Researcher: The target is an HPt domain-containing protein from Arthrobacter: MIAVFDVAVFDRLIDDLDSRVIALNFLRDFTEMLDDRMNAIEQALKAESFDESLRSLHSLRASAAMIGARQLDASTTLALETKHFEATAIGPLVRKLQGQADLFRTASARIATLDDSVEHHANARRRA

The starting design is a 63-residue minibinder: SKAERVLKIYLSFEGIYPEDSVYEEAMEKFKKMSPEEQNKLIKLIKEQILSGDPSEALEALLA

Here is the predicted structure of the unmutated complex.
Amino acid sequence: MIAVFDVAVFDRLIDDLDSRVIALNFLRDFTEMLDDRMNAIEQALKAESFDESLRSLHSLRASAAMIGARQLDASTTLALETKHFEATAIGPLVRKLQGQADLFRTASARIATLDDSVEHHANARRRA
Amino acid sequence: SKAERVLKIYLSFEGIYPEDSVYEEAMEKFKKMSPEEQNKLIKLIKEQILSGDPSEALEALLA
Repeated sequence: MIAVFDVAVFDRLIDDLDSRVIALNFLRDFTEMLDDRMNAIEQALKAESFDESLRSLHSLRASAAMIGARQLDASTTLALETKHFEATAIGPLVRKLQGQADLFRTASARIATLDDSVEHHANARRRA
Repeated sequence: SKAERVLKIYLSFEGIYPEDSVYEEAMEKFKKMSPEEQNKLIKLIKEQILSGDPSEALEALLA
């Protein structure tokens, strides 16, 4: 089974950035942008804009691969290999990606919760 | 190099993929920069990730 979140990839990101804090901000920004990226994919596919469909799918794949979101990486990779999207296939694809995004948010939140040094913002929000 | 890996991380964060000509242009321009210029760009990239601000580093690199 393809992992939802590949922690080894995230650990490498920390090492490359020399900062767990920077890596966790990158993770947060990735998860906050997921809805907009899904919408861009859906709009491009519904508009039958091949160039925008490729760009939006590639953009999600690139960031997913970098952060360790392996299911999203795999699904966008497969979608990019599909040269022609029938209108009836668009909804199922977007729903699949949205489900994988929800799974990723859950899995990545557990990693952030296990590191109290980065959870300062979450705790402050809860108390404020 | 580690500096190049940081740039690749940044490009991926911006959604710029390896097959995109912008990606190739960014990597080539970065390699032509002096080590000091590279370090300044990497610092800007890390600051942008921390703040969540727009892609000032990409704009500076490609300008």

Where does it sit?

Modeller: All structures and binding effects here are model predictions, not experimental results. The binder's first and third helices cover a hydrophobic patch formed by target Leu13, Leu17, Ile22, Phe26 and Met66. At one edge, binder Lys2 and Arg5 pair with target Asp18 and Asp16. At another, a binder loop meets target Arg55, His58, Ser59 and Arg61. Each candidate is compared with the template, the best design so far.

Researcher: What do K8W, I9Y and I16W do?

Modeller: Predicted binding is about unchanged, so the template stays. Trp8 rests on target Met66, which Lys8 only grazed, while Trp16 brushes target Ala62. Tyr9 gains a hydrogen bond to target Asp16 but gives up Ile9's contact with target Leu17, which binder Val6 now touches. Gains and losses may cancel.

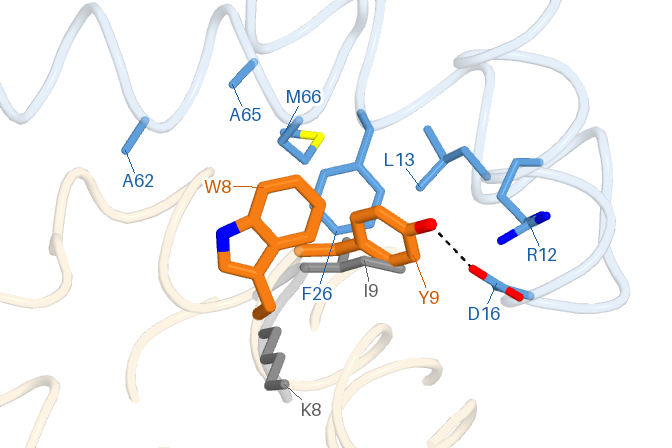
I9Y and K8W near target Asp16, Phe26 and Met66, with old side chains gray, new ones orange and target residues blue. Only one of the repeated predictions is pictured each time, with dashes for its possible hydrogen bonds; the text follows the consensus of the predictions, so the two can differ.

Researcher: What about K2V, K8M and Y17Q?

Modeller: Predicted affinity falls, and no reliable pose emerges. Valine cannot keep Lys2's salt bridge to target Asp18, and glutamine lacks the ring that Tyr17 lays against target His58. Either could matter more than replacing the peripheral Lys8.

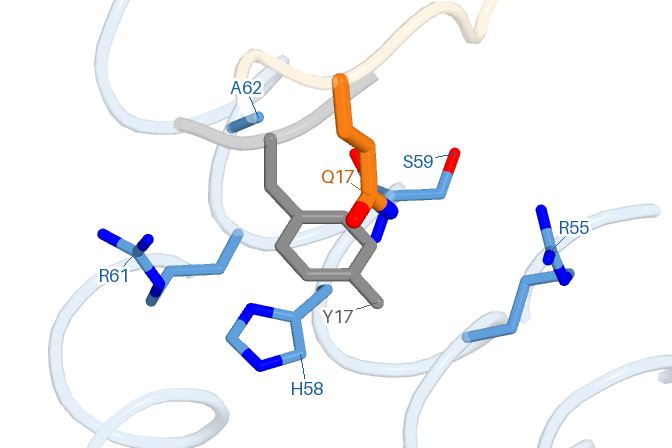
Y17Q beside target Arg55, His58 and Ser59.

Researcher: And R5A, F13Y and K46A?

Modeller: Predicted binding is much weaker, with the binder's placement uncertain. The alanines remove Arg5's salt bridge to target Asp16 and Lys46's contacts with target Leu17 and Ile22. Tyr13 adds a hydroxyl to a ring that sat against target Phe26, Asp29 and Met33. Their separate effects are unknown.

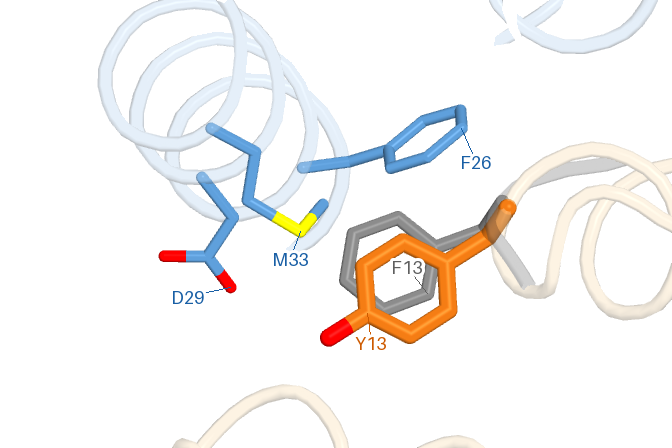
F13Y, overlaid on the template's pose, near target Phe26, Asp29 and Met33.

Researcher: How does the candidate with F13W and A57V fare?

Modeller: Predicted affinity rises sharply, and it becomes the template. Trp13 gives up Phe13's contacts with target Met33 and Arg37, but stays against target Phe26 and hydrogen-bonds to target Asp29. An indole suits this spot, offering a nonpolar face and an NH donor. The backbones of binder Ser12 and Leu50 also gain hydrogen bonds to target Ser63 and Asn25. Position 57 is off the interface, so tryptophan is the likelier cause, though it is not tested alone.

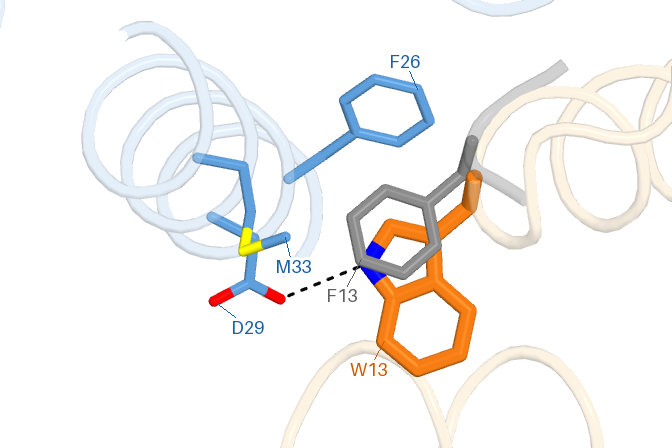
F13W with target Phe26, Asp29 and Met33.

Researcher: What happens with A3P, E14V and E59K?

Modeller: Predicted binding is weaker. None of these positions holds a steady target contact before or after. Binder Ser12 gains hydrogen bonds to the backbone of target Ala62 and Ser63, while binder Gly15 loses its bond to target Ser59. That suggests an indirect shift around the first helix, which carries the new proline.

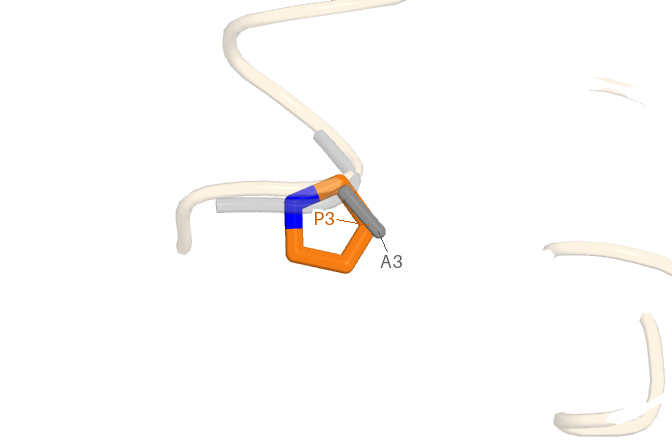
A3P, with no target residue close enough to show.

Researcher: And K2R with R5L?

Modeller: Predicted affinity falls steeply, and the model cannot place the binder convincingly. Arg2 preserves a positive charge, but Leu5 cannot form Arg5's salt bridge with target Asp16. Both candidates lacking Arg5 fare badly, suggesting that this acidic edge needs it, although each carries other swaps.

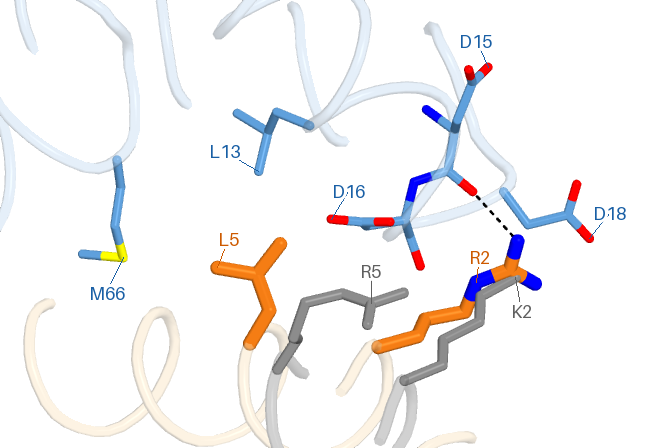
K2R and R5L near target Asp15, Asp16 and Asp18.

Researcher: What comes of K2L, I16A and I49F?

Modeller: Much weaker predicted binding, again without a dependable pose. Leucine cannot reproduce Lys2's salt bridge to target Asp18 or its hydrogen bond to the backbone of target Asp15. Phenylalanine may crowd the space Ile49 fills against target Ile22 and Phe26. Ile16 only skimmed target Ala62, so shortening it removes little direct contact.

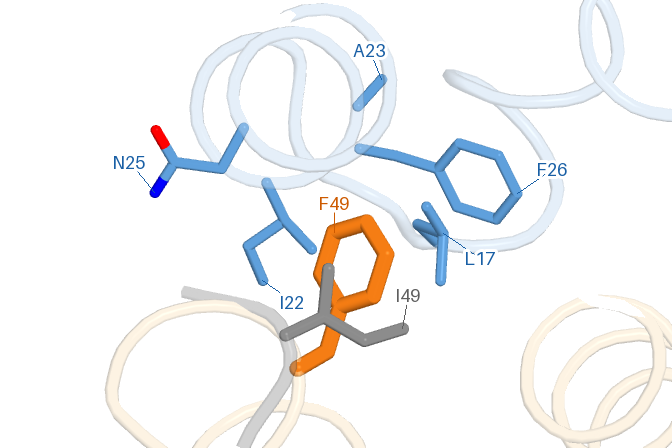
I49F, overlaid on the template's pose, near target Ile22, Asn25 and Phe26.

Researcher: What do S12A, V22I and S51T do?

Modeller: Predicted affinity rises, and this candidate takes over as template. Ala12 stays against target Met66, though Ser12's backbone hydrogen bond to target Ser63 disappears. Alanine favors helices and may suit this nonpolar neighbor better. Thr51 lightly touches target Asn25 and Ala124, and binder Ile22 has no steady target contact. The contacts single out no cause.

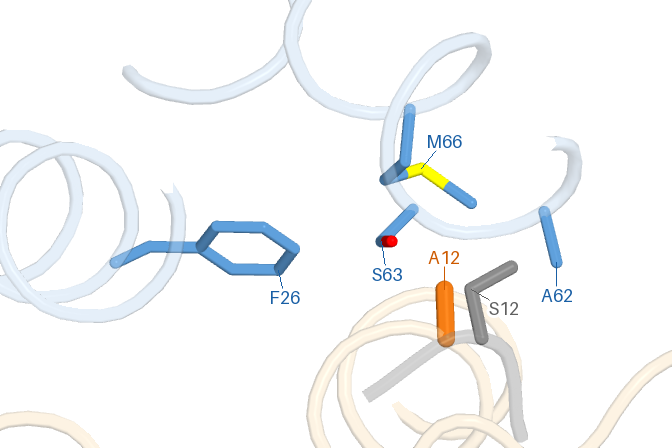
S12A among target Phe26, Ala62, Ser63 and Met66.

Researcher: And S21E, D53N and P54G?

Modeller: Predicted affinity holds about level, so the template stays. These positions, in the binder's second helix and a later loop, engage the target neither before nor after.

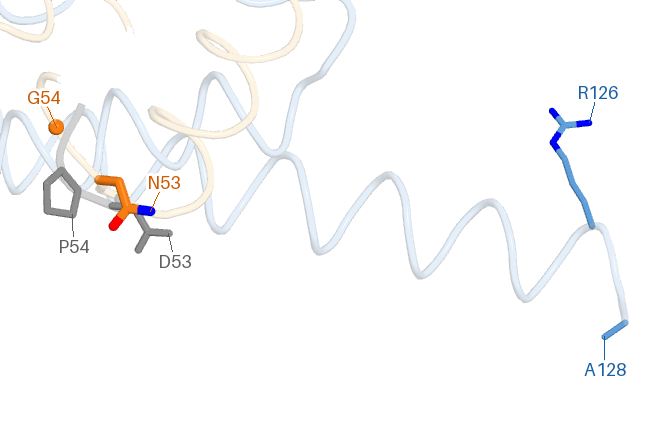
D53N and P54G with target Arg126 and Ala128.

Researcher: What about I9F with D53L?

Modeller: Predicted binding is far weaker. Phe9 keeps target Leu13, Leu17 and Phe26 but loses Ile9's contacts with target Asp16 and Met66. Binder Trp13 and Gly15 lose their hydrogen bonds to target Asp29 and Ser59, and binder Ile49 leaves target Phe26. The ring may disturb how the binder seats, but size alone is a poor explanation, since the Tyr9 candidate holds level. Leu53 makes no steady contact, yet could contribute.

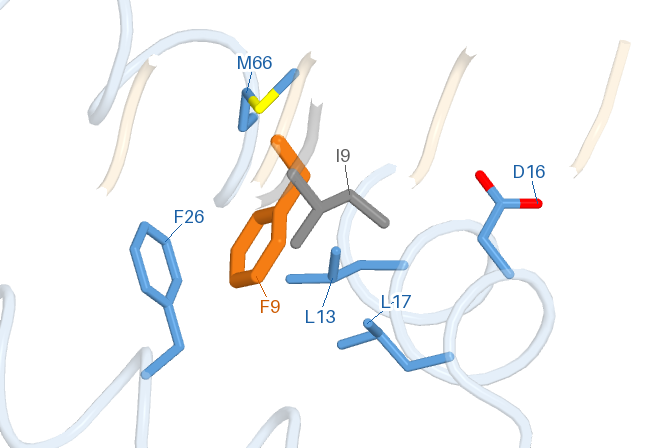
I9F amid target Leu13, Asp16, Leu17, Phe26 and Met66.

Researcher: How do D20N, M27E and D53N fare?

Modeller: There is little change in predicted binding, and they are not kept. Binder Asp20 pairs with target Arg55 in the starting design but no longer does in this template, so neutralizing it breaks no steady contact. The other positions also stay clear, while binder Trp13 adds packing against target Asp29.

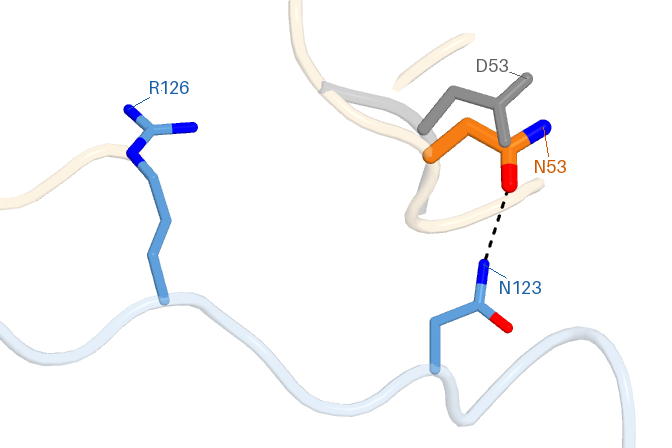
D53N with target Asn123 and Arg126.

Researcher: And I49Y with T51E?

Modeller: Predicted affinity falls a long way. Tyr49 touches target Asn25 and Phe26 but loses Ile49's packing against target Ile22. The backbone hydrogen bonds from binder positions 49 and 50 to target Asn25 vanish, and binder Ile9 leaves target Asp16. Glu51 merely brushes target Arg126. Together with the Phe49 candidate, this suggests that an aromatic ring fits position 49 poorly.

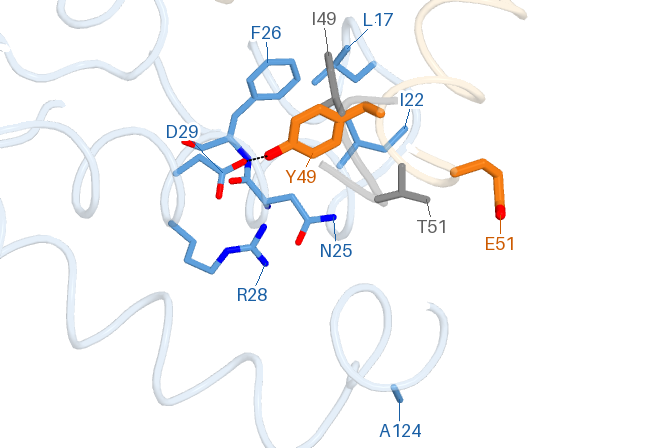
I49Y and T51E near target Ile22, Asn25, Phe26 and Ala124.

Researcher: What do E14V, I16L and D53N do?

Modeller: Predicted binding is stronger, making this the new template. Leu16 grazes target Ala62 just as Ile16 did, and positions 14 and 53 still lack steady contacts. The gains are nearby: binder Ala12 settles against target Ala62, and binder Tyr17 against target Ser59. The loop may sit better. E14V also appears in a weaker candidate and D53N in unchanged ones, which hints at Leu16 without isolating it.

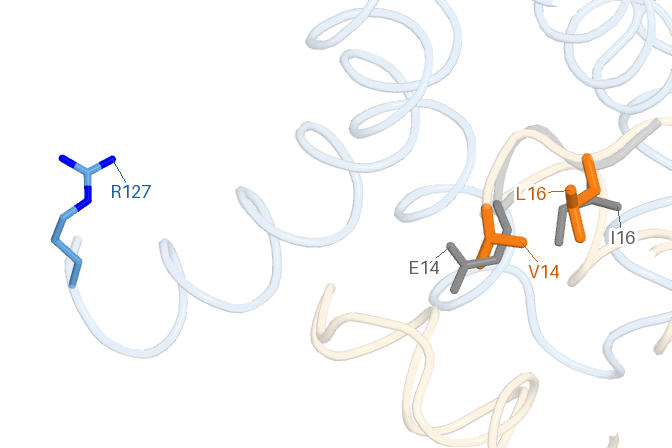
I16L and E14V with target Arg127.

Researcher: What about K2R, L16V and E19D?

Modeller: Predicted affinity falls markedly. Arg2 keeps the salt bridge to target Asp18, although binder Lys46 loses its own to that residue. Asp19, a carbon shorter than glutamate, loses the salt bridge to target Arg61 and most of its contact with target His58. Val16 leaves target Ala62, and binder Gly15 and Tyr17 lose target Ser59. The loop seems to loosen, so even conservative swaps can cost reach and fit.

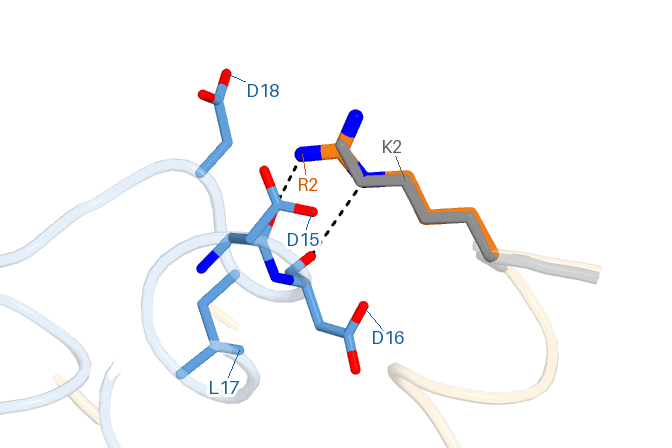
K2R beside target Asp15, Asp16, Leu17 and Asp18.

Researcher: And P54G with S55N?

Modeller: Predicted binding is much the same, so the template stands. Neither loop position has a steady target contact with its old or new residue.

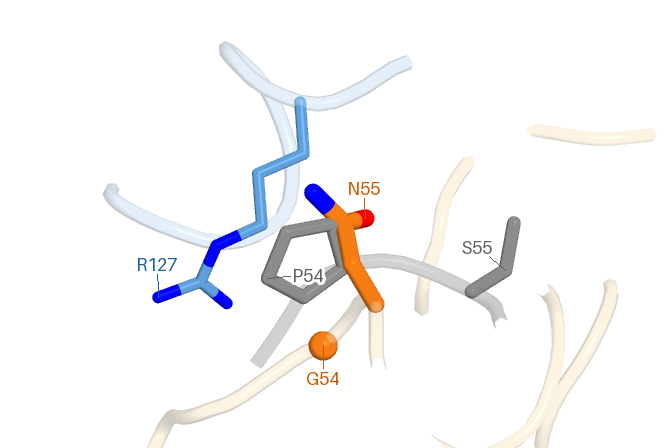
S55N and P54G with target Arg127.

Researcher: How about M33L and E59K?

Modeller: Predicted affinity hardly moves, and neither is kept. Both lie off the interface, which probably explains why even a charge reversal is tolerated.

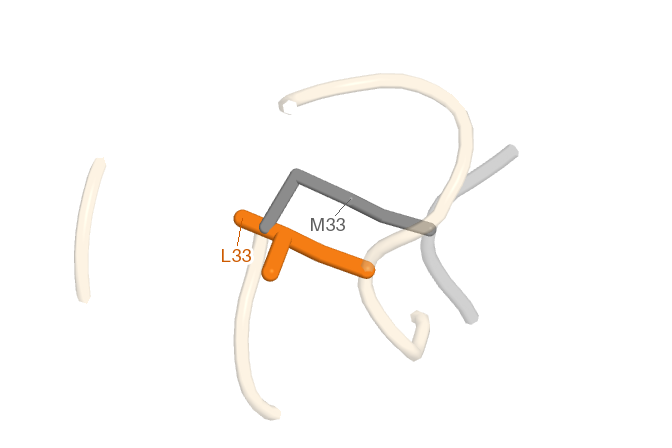
M33L, with no target residue near enough to draw.

Researcher: What happens with P54G and L62F?

Modeller: Predicted binding stays about level, leaving the template in place. Neither position contacts the target steadily. Binder Val6 gains contact with target Asp16, while binder Glu19 loses its salt bridge to target Arg61, suggesting that this bridge is not essential by itself.

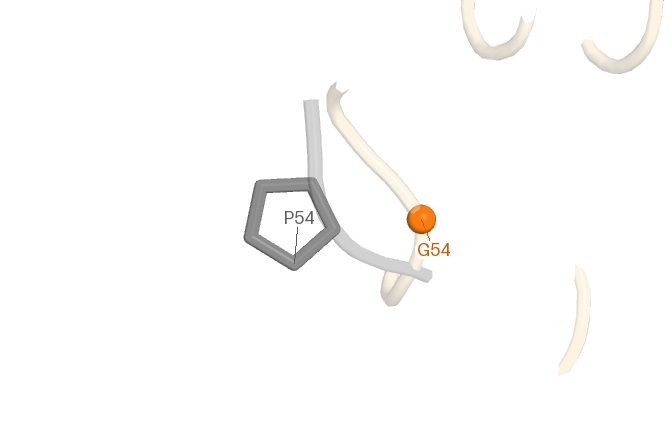
P54G, with no target residue within drawing range.

Researcher: Which design is best overall?

Modeller: The one carrying S12A, F13W, E14V, I16L, V22I, S51T, D53N and A57V. Its predicted binding is far stronger than the starting design's, and its interface is confidently modelled.

Its sequence is: SKAERVLKIYLAWVGLYPEDSIYEEAMEKFKKMSPEEQNKLIKLIKEQILTGNPSEVLEALLA

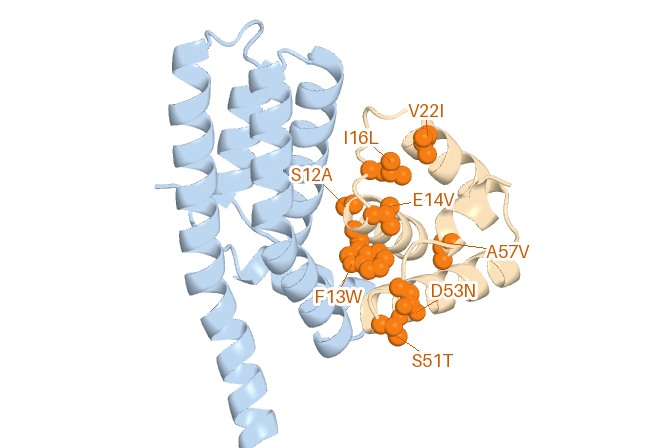
The final complex, with the target pale blue, the binder pale orange and side chains that differ from the start as orange spheres.

Researcher: So what does this target want from a binder?

Modeller: The predictions favor aliphatic side chains, binder Ile9, Ile49 and Leu50, over the hydrophobic patch around target Ile22 and Phe26, with the backbone at 49 and 50 bonding to target Asn25. They favor tryptophan at 13, packing against target Phe26 and hydrogen-bonding to target Asp29, and a small alanine at 12 beside target Ala62. Positive binder Lys2, Arg5 and Lys46 complement target Asp16 and Asp18. In the binder's loop, Gly15, Leu16, Tyr17 and Glu19 suit the stretch from target Arg55 to Ala62.

Most swaps come in groups, so individual roles remain inferences. Still, the predictions argue against removing those positive charges, putting aromatic rings at 49 or phenylalanine at 9, and shortening the loop's side chains.